# Mutations at the interface between an antibody Fv and an FtsK gamma domain

## The starting design and its pose

The starting design is an antibody Fv of 227 residues, set against an FtsK gamma domain-containing protein from Succinatimonas hippei. The target sequence may represent only one domain of that protein.

Target sequence: MRSFIMSKVKMGKDDPLFKTAQLFAEKYYQRNREKITPTCLQSNFGIGYPRAKKLYLAILENESKK

Starting design: VH: EVQLQQSGPELVKPGASVKMSCKASGYTFTNYLMNWVKQSHGKSLEWIGRINPGYDLTFYNQKFKGKATLTVDKSSRTAHMELRSLTSADSALYFCVRDPFIGGDIDAYWGQGTTVTVSS VL: DILLTQSPAILSVSPGERVSFSCRASQSVGNRLHWYQQRTNGSPRLVIKYASTLASGIPSRFSGSGSGTDFTLSINSVESEDIADYYCQQPYDEPDTFGGGTKLEIK

Computed backbone of the complex, before any changes:
């Protein structure tokens, strides 16, 4: 199902990695006292930079609701 | 010290399959991405795909979907690539490559390569 | 796919000369451009990462510059040990791609 959507930038919070990326961001902050970056997400998961940036922005948006 | 030890050369017939290995040492296997790269006789380099053993994620270059299968064995710290339905176009040198990791060793490391020769 | 075009195909220089390698991307890759060295019968070795950062163990005579679509690798005083093929790589977006390479020769 998901393979034919891969050519376009996904909505970040709808990305199947979103919850896993959110957990990674929380652990990263706890260990380093620095917020993650899109590069952190790219390197950790092996995804392209555009997808990493969308995830990053979605994580920031979700954190602002708390 | 980071080392990637690849399996030996393969001489195979058209239509067969081959499975090669890349044994990693000197780092935490599940913290790094493992890539596979093809180097053809003209020295051109093509990215085949990558696997993330920590999250069990696999990514393929569309050109190699159906041709290559990437797997890992975490207990032996070994990555594998299987090439199926071999043709003479698959004759090449194949590398495993560990990607940089944020917060640790940020350099890429390449295995020594596995030569695949497909002959009739 | 992001095409990387390297030029020239061959650089032939004397020891001590300055050389520059060019890599042009078909679309912007930001600073996500790496340079590799491959000696005869060897595996590629990372020289420059993220356009301009020197990789561990690489001599300071190597440098990288550029962003977006135009990138340069430079050696300010070529030594015989620098004889190799040089490749650029973009890991910006899938599929990762490599340039066609530039061969460095010493006269």
């Amino acid at each position: 199902m998901r393979s034919f959507i891969m050519s376009k930038v996904k909505m970040g919070k709808d990305d199947p990695l979103f919850k896993t990326a959110q957990l990674f961001a929380e652990k990263y902050y706890q260990r380093n006292r620095e917020k993650i970056t899109p590069t952190c997400l790219q390197s950790n998961f092996g995804i392209g930079y555009p997808r990493a940036k969308k995830l990053y922005l979605a994580i920031l948006e979700n954190e602002s609701k708390k | 010290e980071v080392q990637l030890q690849q399996s030996g050369p393969e001489l195979v017939k058209p239509g067969a399959s081959v499975k090669m290995s890349c044994k990693a040492s000197g780092y935490t296997f599940t913290n790094y991405l493992m890539n596979w790269v093809k180097q053809s006789h003209g020295k051109s380099l093509e990215w085949i795909g990558r696997i993330n053993p920590g999250y069990d994620l696999t990514f393929y270059n569309q050109k190699f979907k159906g041709k290559a299968t990437l797997t890992v064995d975490k207990s032996s710290r070994t990555a594998h690539m299987e090439l199926r339905s071999l043709t003479s176009a698959d004759s090449a040198l194949y590398f495993c490559v560990r990607d940089p990791f944020i917060g640790g060793d940020i350099d890429a490391y390449w295995g020594q390569g596995t030569t695949v020769t497909v002959s009739s | 796919d992001i095409l990387l075009t390297q030029s020239p195909a061959i650089l032939s220089v004397s020891p001590g000369e300055r050389v520059s390698f060019s890599c042009r991307a078909s679309q912007s890759v930001g600073n996500r451009l790496h340079w590799y060295q491959q000696r005869t019968n060897g595996s590629p070795r990372l020289v420059i990462k993220y356009a301009s950062t020197l990789a561990s163990g690489i001599p300071s005579r190597f440098s990288g510059s550029g962003s977006g679509t135009d990138f340069t690798l430079s050696i300010n005083s070529v030594e015989s040990e620098d004889i190799a093929d040089y490749y650029c790589q973009q890991p910006y977006d899938e599929p990762d791609t490599f340039g066609g390479g530039t061969k460095l020769e010493i006269k």

All structures and effects on binding described here come from computational prediction, and none from laboratory measurement. Binder residues are marked HC for the heavy chain or LC for the light chain, and numbering runs sequentially along each chain.

The Fv sits over a short target loop, Gly46 to Gly48, and the helices around it. HC Leu33, HC Arg50 and HC Phe59 gather around target Gly46, while HC Asn52 hydrogen bonds to the backbone of target Asn44 and Phe45. HC Tyr55 and HC Leu57 lie against target Phe45 and its neighbours, and HC Ile102 rests on target Ser43. LC Arg32 and LC residues 91 to 93 cover a second patch, made of target Thr39, Gln42, Tyr49 and Pro50. Each mutant is built from and compared with the running best, which at first is this design.

## The heavy chain around target Gly46

The first mutant changes HC Arg50 to Ser in CDR-H2. The arginine lies against target Gly46 and hydrogen bonds to its backbone. Swapping in serine is predicted to leave the Fv a far weaker binder, and the mutation is dropped. The model cannot place this mutant reliably, so its contacts are unknown. Glycine offers only main-chain atoms to a partner, and serine is probably too short to reach them from here.

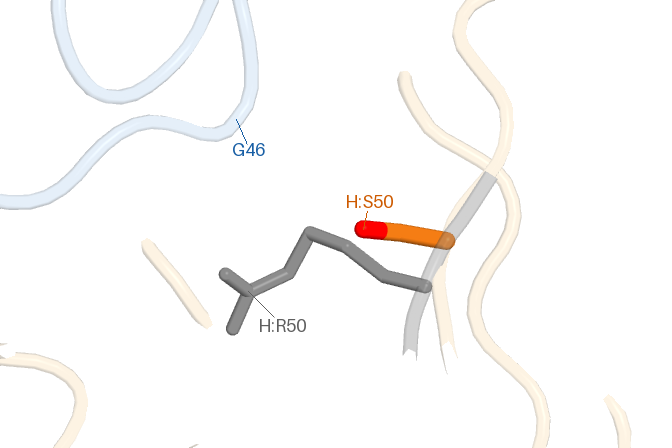
HC Arg50 to Ser beside target Gly46, with the old side chain in gray, the new one in orange and the target in blue. Dashes in these pictures mark polar contacts in a single prediction; a bond that most other predictions lack is treated as absent in the text.

The next mutation is HC Leu33 to Asn in CDR-H1, where the leucine also rests on target Gly46. In this variant, predicted recognition of the target is poorer than in the running best, so leucine stays. No dependable pose emerges. Asparagine is similar in size but polar, and burying its amide without a hydrogen bond partner would plausibly carry a cost.

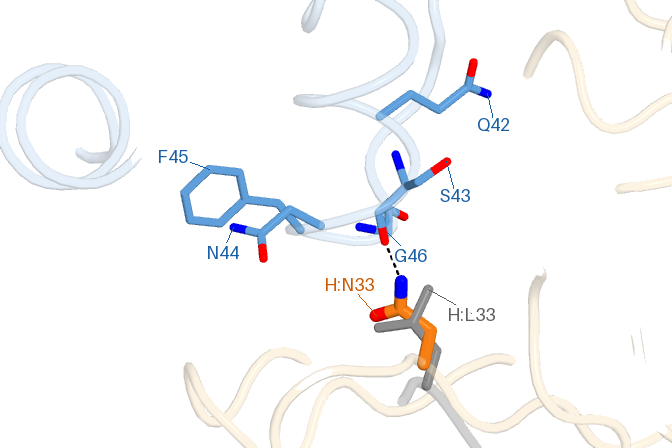
HC Leu33 to Asn, with target residues Gln42 through Gly46.

## The target loop and the helix at Tyr49 and Pro50

One mutant combines HC Leu33 to Met, LC Arg32 to Lys and LC Tyr92 to Trp. The leucine contacts target Gly46, and the arginine hydrogen bonds to target Thr39 and Gln42 while lying against Tyr49. The binder's tyrosine covers target Tyr49 and Pro50 and shares a backbone-to-backbone hydrogen bond with the former. With these mutations, the Fv is expected to bind far less tightly, and none is kept. The pose is uncertain, and no single change can be blamed. Each preserves chemical class but alters shape, and lysine lacks the broad guanidinium group that lets arginine bridge partners.

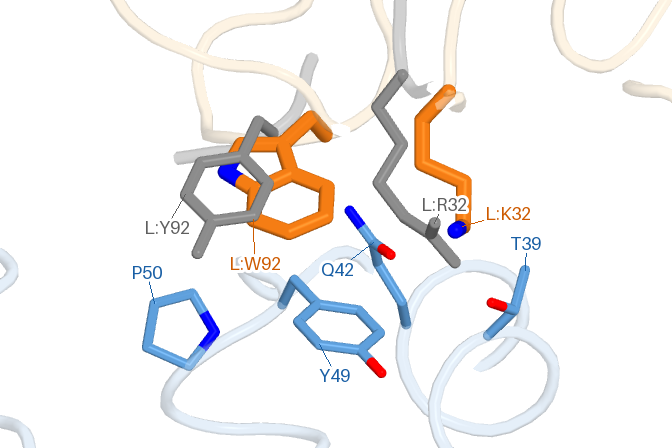
LC Tyr92 to Trp and LC Arg32 to Lys, with target Thr39, Gln42, Tyr49 and Pro50.

LC Asp93 to Ile alters a CDR-L3 residue that sits against target Pro50. The swap is predicted to make the Fv a much weaker binder, and aspartate is retained. The mutant has no trustworthy pose from which to read contacts. Although a hydrophobic side chain might seem suited to a proline ring, branched isoleucine may fit this loop poorly or remove polar interactions that shape it.

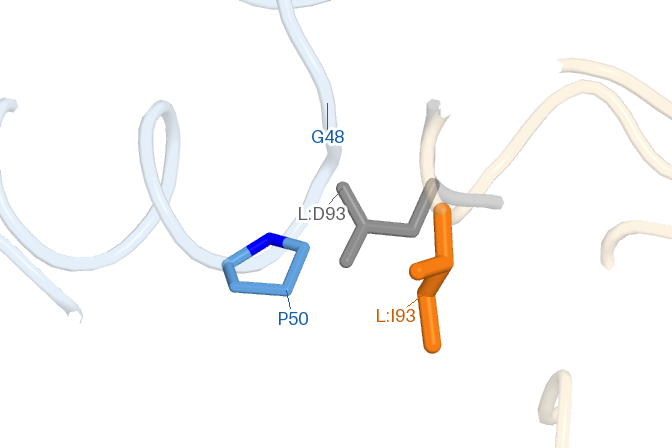
LC Asp93 to Ile near target Gly48 and Pro50, with the mutant laid onto the earlier design's pose.

The adjacent mutation, LC Glu94 to Asn, replaces a side chain that only grazes target Gly46, Ile47 and Gly48. In this variant, modelled recognition of the target is improved, and it becomes the running best. The asparagine makes light contact with target Gly46 and Gly48, and HC Phe101 now settles against target Ser43. A shorter, neutral residue may be easier to accommodate than a carboxylate beside this uncharged loop, although the heavy-chain contact could also contribute.

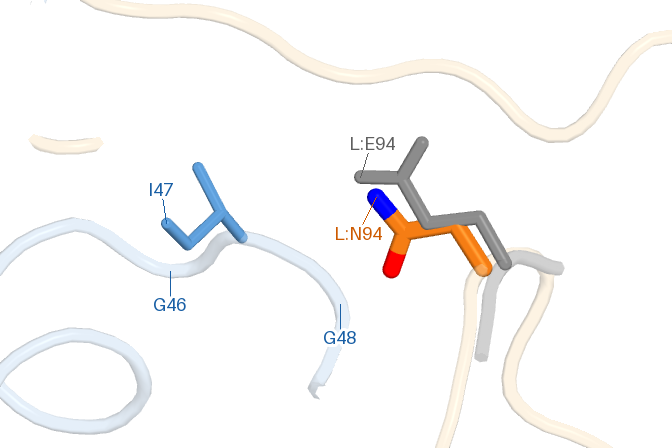
LC Glu94 to Asn beside target Gly46, Ile47 and Gly48.

HC Arg50 to Ser is now made in the presence of LC Asn94, again removing a side chain that contacts target Gly46 and bonds to its backbone. With serine here, the Fv is expected to bind much less tightly, and arginine remains. Once more the pose is unresolved. The same result in both backgrounds suggests that the change at LC position 94 does not relieve the need for arginine.

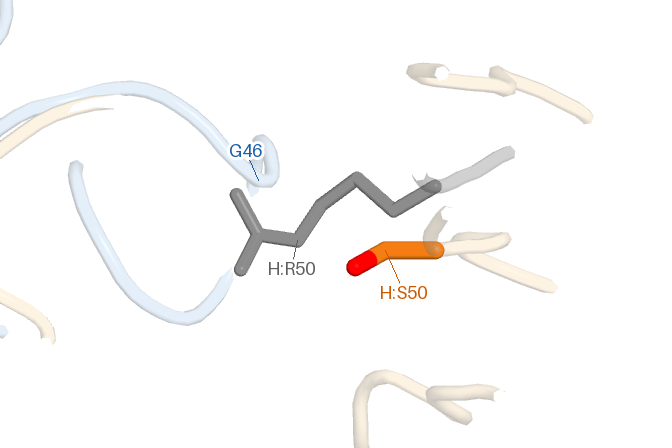
HC Arg50 to Ser in the LC Asn94 background, with target Gly46.

LC Asn94 to Tyr puts an aromatic ring where the asparagine brushes target Gly46 and Gly48. Swapping in tyrosine leaves a weaker predicted binder, so asparagine is carried forward. The tyrosine keeps only a marginal contact with target Gly48. Its added bulk apparently finds no useful surface, which fits a preference for a compact, neutral residue over either tyrosine or glutamate.

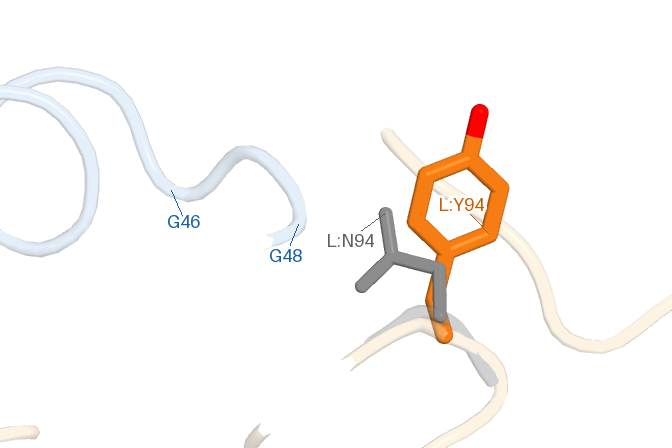
LC Asn94 to Tyr, with target Gly46 and Gly48.

## CDR-H2, CDR-H3 and the CDR-L1 edge

HC Asp99 to Ile changes a CDR-H3 residue that has no persistent contact with the target. In this variant, computed recognition is far poorer than in the running best, and the mutation is discarded. Isoleucine makes no consistent contact either, so the contacts do not explain the loss. An indirect effect on the shape of CDR-H3 is one possibility.

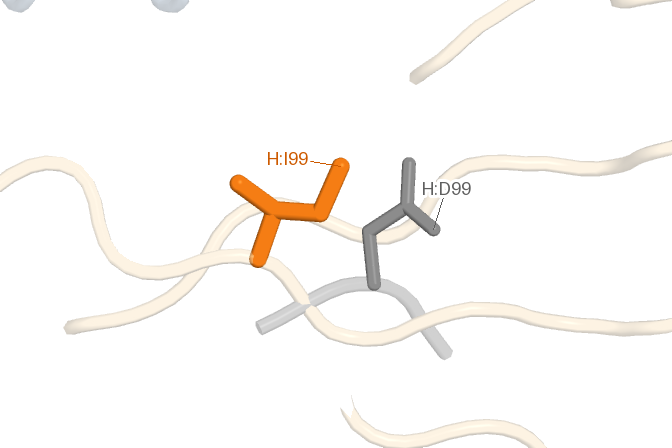
HC Asp99 to Ile, with no target residue near enough to be drawn.

HC Tyr55 to Phe removes the hydroxyl from a CDR-H2 residue that lies against target Thr20, Asn44 and Phe45 and hydrogen bonds to Asn44. With phenylalanine, the Fv is expected to bind far less tightly, so tyrosine stays. The ring still meets target Thr20 and Phe45 but no longer engages Asn44, and HC Asn52 loses its bond to the backbone of target Phe45. The hydroxyl therefore seems both to supply a hydrogen bond and to help align its neighbours.

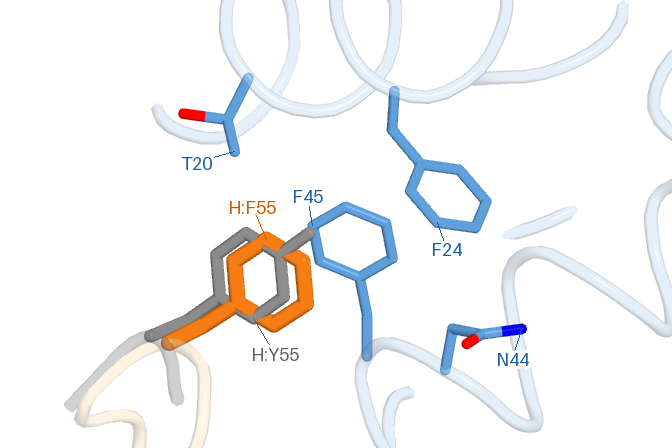
HC Tyr55 to Phe among target Thr20, Phe24, Asn44 and Phe45.

Another combined mutant carries HC Gly54 to Lys, HC Phe101 to Gly and LC Gly30 to Glu. Neither original glycine contacts the target consistently, whereas the phenylalanine rests on target Ser43. Swapping in all three is predicted to give a stronger binder, which becomes the running best. LC Glu30 lies against target Tyr49 and forms a salt bridge with target Lys53, HC Lys54 skims target Asn44, and HC Gly101 has no lasting contact. Elsewhere, HC Leu57 parts from target Phe45, and a hydrogen bond from the LC Tyr92 backbone to target Gln42 is lost. The new charge pair is an attractive explanation for the gain, but its share cannot be separated from that of the other mutations.

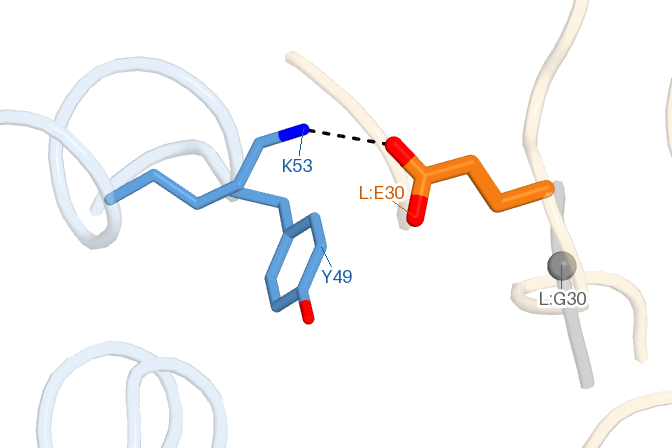
LC Gly30 to Glu, with target Tyr49 and Lys53.

HC Tyr55 to Ile replaces the ring that spans target Thr20, Asn44 and Phe45, along with the hydroxyl that can bond to Asn44. Predicted recognition in this variant is much poorer than in the running best, which is unchanged. Isoleucine reaches only target Phe45. HC Asn52 loses its bond to that residue's backbone, HC Leu57 leaves target Leu17, and HC Leu33 shifts from target Gly46 to Ser43. These scattered changes suggest that tyrosine helps seat the heavy chain as a whole.

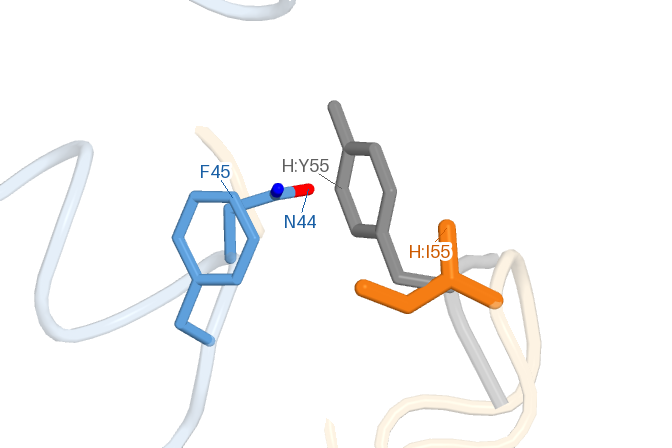
HC Tyr55 to Ile near target Asn44 and Phe45, with the old binder laid onto the new pose.

HC Asp99 to Ser returns to the CDR-H3 position that lacks a regular target partner. With serine, the Fv is expected to bind about as tightly, and the running best keeps aspartate. Serine likewise makes no sustained contact. The negative charge thus appears dispensable, at least in this background, and the earlier loss with isoleucine may reflect its branching or hydrophobicity.

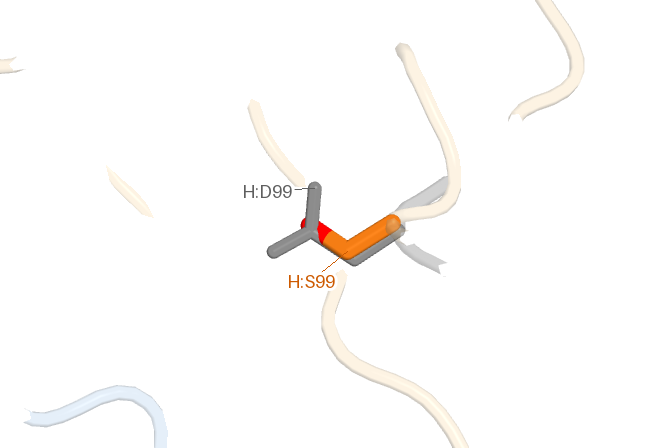
HC Asp99 to Ser, with no target residue within drawing range.

The next mutant joins HC Tyr55 to Trp, LC Glu30 to Met and LC Asn94 to Tyr. Beforehand, the tyrosine contacts target Thr20, Asn44 and Phe45, the glutamate meets target Tyr49 and pairs with Lys53, and the asparagine grazes target Gly46. Together the swaps leave a far weaker binder in the prediction, and all are set aside. No reliable pose is obtained. Tryptophan lacks the phenolic hydroxyl, methionine cannot form a salt bridge, and LC Tyr94 is unfavorable on its own in an earlier background, so any or all may contribute.

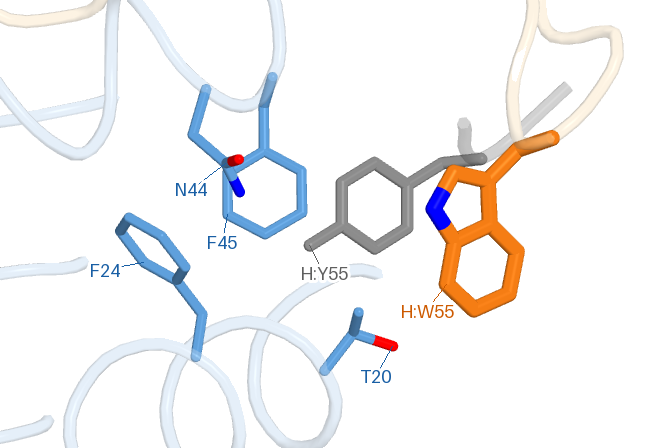
HC Tyr55 to Trp near target Thr20, Phe24, Asn44 and Phe45, with the mutant laid onto the earlier design's pose.

## CDR-L3 and the adjoining end of CDR-H2

LC Pro91 to Phe changes a CDR-L3 residue whose backbone hydrogen bonds to target Gln42. In this variant, predicted recognition is improved over the running best, which it replaces. Phenylalanine keeps the same backbone bond and adds no target contact, so the contacts leave the gain unexplained. The larger side chain may fill space within the Fv and support the loops that face the target.

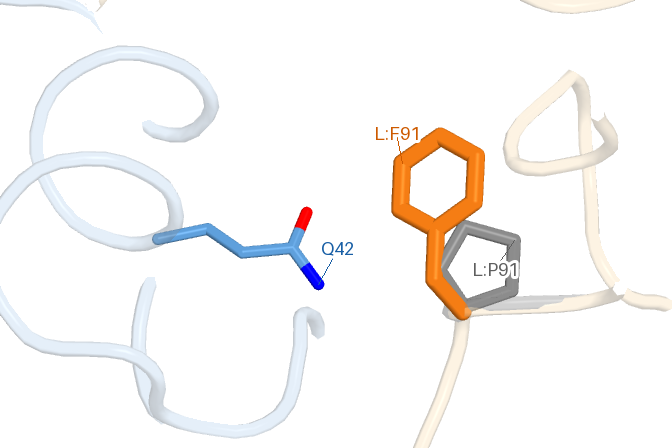
LC Pro91 to Phe beside target Gln42.

HC Phe59 to Tyr adds a hydroxyl to the CDR-H2 ring that covers target Gly46 and Ile47. With this mutation, the Fv is expected to bind about as tightly as before, and phenylalanine is retained. Tyrosine preserves those contacts and gains a hydrogen bond to the backbone of target Phe45. That bond may do little more than repay the cost of removing water from the groups involved.

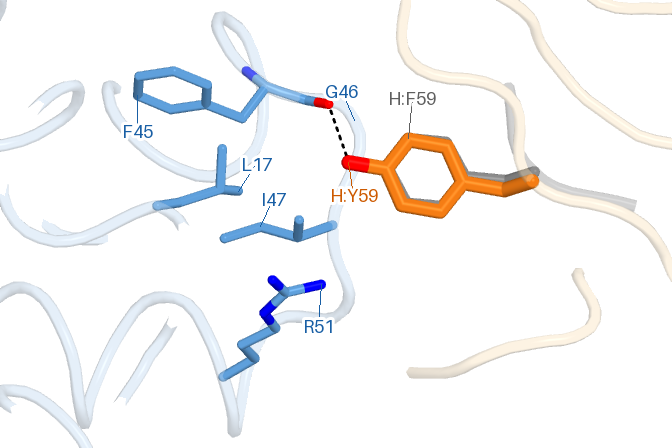
HC Phe59 to Tyr, with target Leu17, Phe45, Gly46, Ile47 and Arg51.

LC Phe91 to Ser removes the ring from a residue that engages target Gln42 through its backbone. Swapping in serine is predicted to leave a weaker binder, so phenylalanine stays. The backbone bond survives, but LC Tyr50 loses its contact with target Thr39. Since proline, phenylalanine and serine all make that bond, the advantage of phenylalanine more likely lies in bulk that braces nearby binder residues.

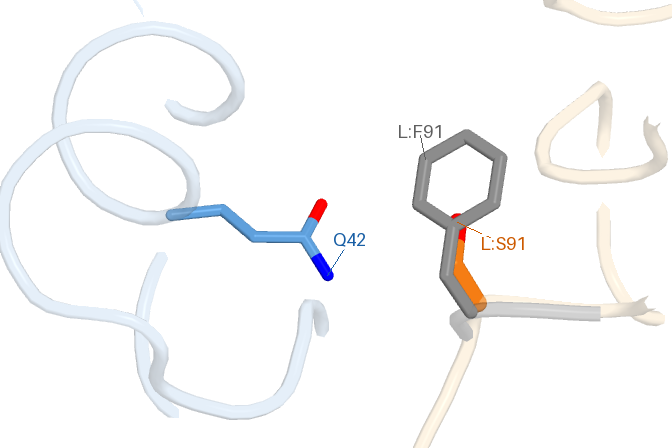
LC Phe91 to Ser beside target Gln42.

LC Tyr92 to His places a smaller ring where tyrosine covers target Tyr49 and Pro50 and bonds to the former, backbone to backbone. In this variant, modelled recognition is about equal to that of the running best, and the mutation is not adopted. Histidine retains the bond and the contact with target Tyr49, but not the contact with Pro50. LC Glu30 loses both target Tyr49 and its salt bridge to Lys53, and LC Arg32 loses its bond to target Thr39. The contacts do not show why these losses cost so little, and the result cautions against treating the salt bridge as essential.

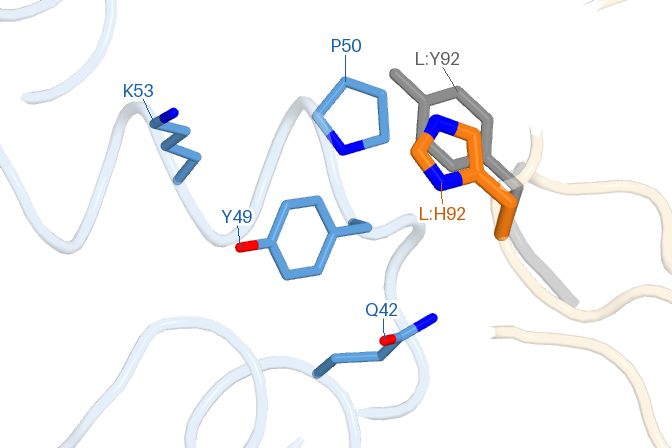
LC Tyr92 to His, with target Gln42, Tyr49, Pro50 and Lys53.

## The interface as a whole

The best design overall carries HC Gly54 to Lys, HC Phe101 to Gly, LC Gly30 to Glu, LC Pro91 to Phe and LC Glu94 to Asn. It is predicted to bind far better than the starting design, and its interface is modelled with confidence. HC Ile102 now contacts target Phe24, Cys40, Ser43 and Asn44, and HC Leu33 reaches target Phe45 as well as Gly46.

Final design: VH: EVQLQQSGPELVKPGASVKMSCKASGYTFTNYLMNWVKQSHGKSLEWIGRINPKYDLTFYNQKFKGKATLTVDKSSRTAHMELRSLTSADSALYFCVRDPGIGGDIDAYWGQGTTVTVSS VL: DILLTQSPAILSVSPGERVSFSCRASQSVENRLHWYQQRTNGSPRLVIKYASTLASGIPSRFSGSGSGTDFTLSINSVESEDIADYYCQQFYDNPDTFGGGTKLEIK

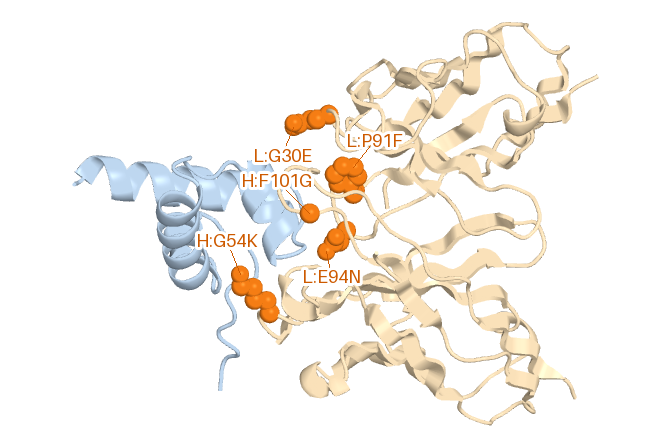
The whole final complex, with the target in pale blue, the binder in pale orange and the side chains that differ from the start as orange spheres.

The predictions favor a binder that satisfies the exposed backbone of target Asn44 to Gly46 and packs closely around it. On the heavy chain, this means a long hydrogen bond donor at HC Arg50, a nonpolar side chain at HC Leu33, and both ring and hydroxyl at HC Tyr55, with HC Asn52 bonding alongside. HC position 59 accepts phenylalanine or tyrosine, and HC position 99 accepts the small polar residues aspartate and serine.

On the light chain, the predictions favor bulky phenylalanine at LC position 91, aspartate over isoleucine at 93, and compact, neutral asparagine at 94. Tyrosine or histidine serves at LC position 92, facing target Tyr49 together with LC Arg32. LC Glu30 opposite target Lys53 is supported only as part of a set with HC Lys54 and HC Gly101. The changes to avoid, by these predictions, are shortening HC Arg50 to serine, replacing HC Tyr55, putting a polar amide at HC position 33, placing isoleucine at HC position 99 or LC position 93, and enlarging LC Asn94 to tyrosine.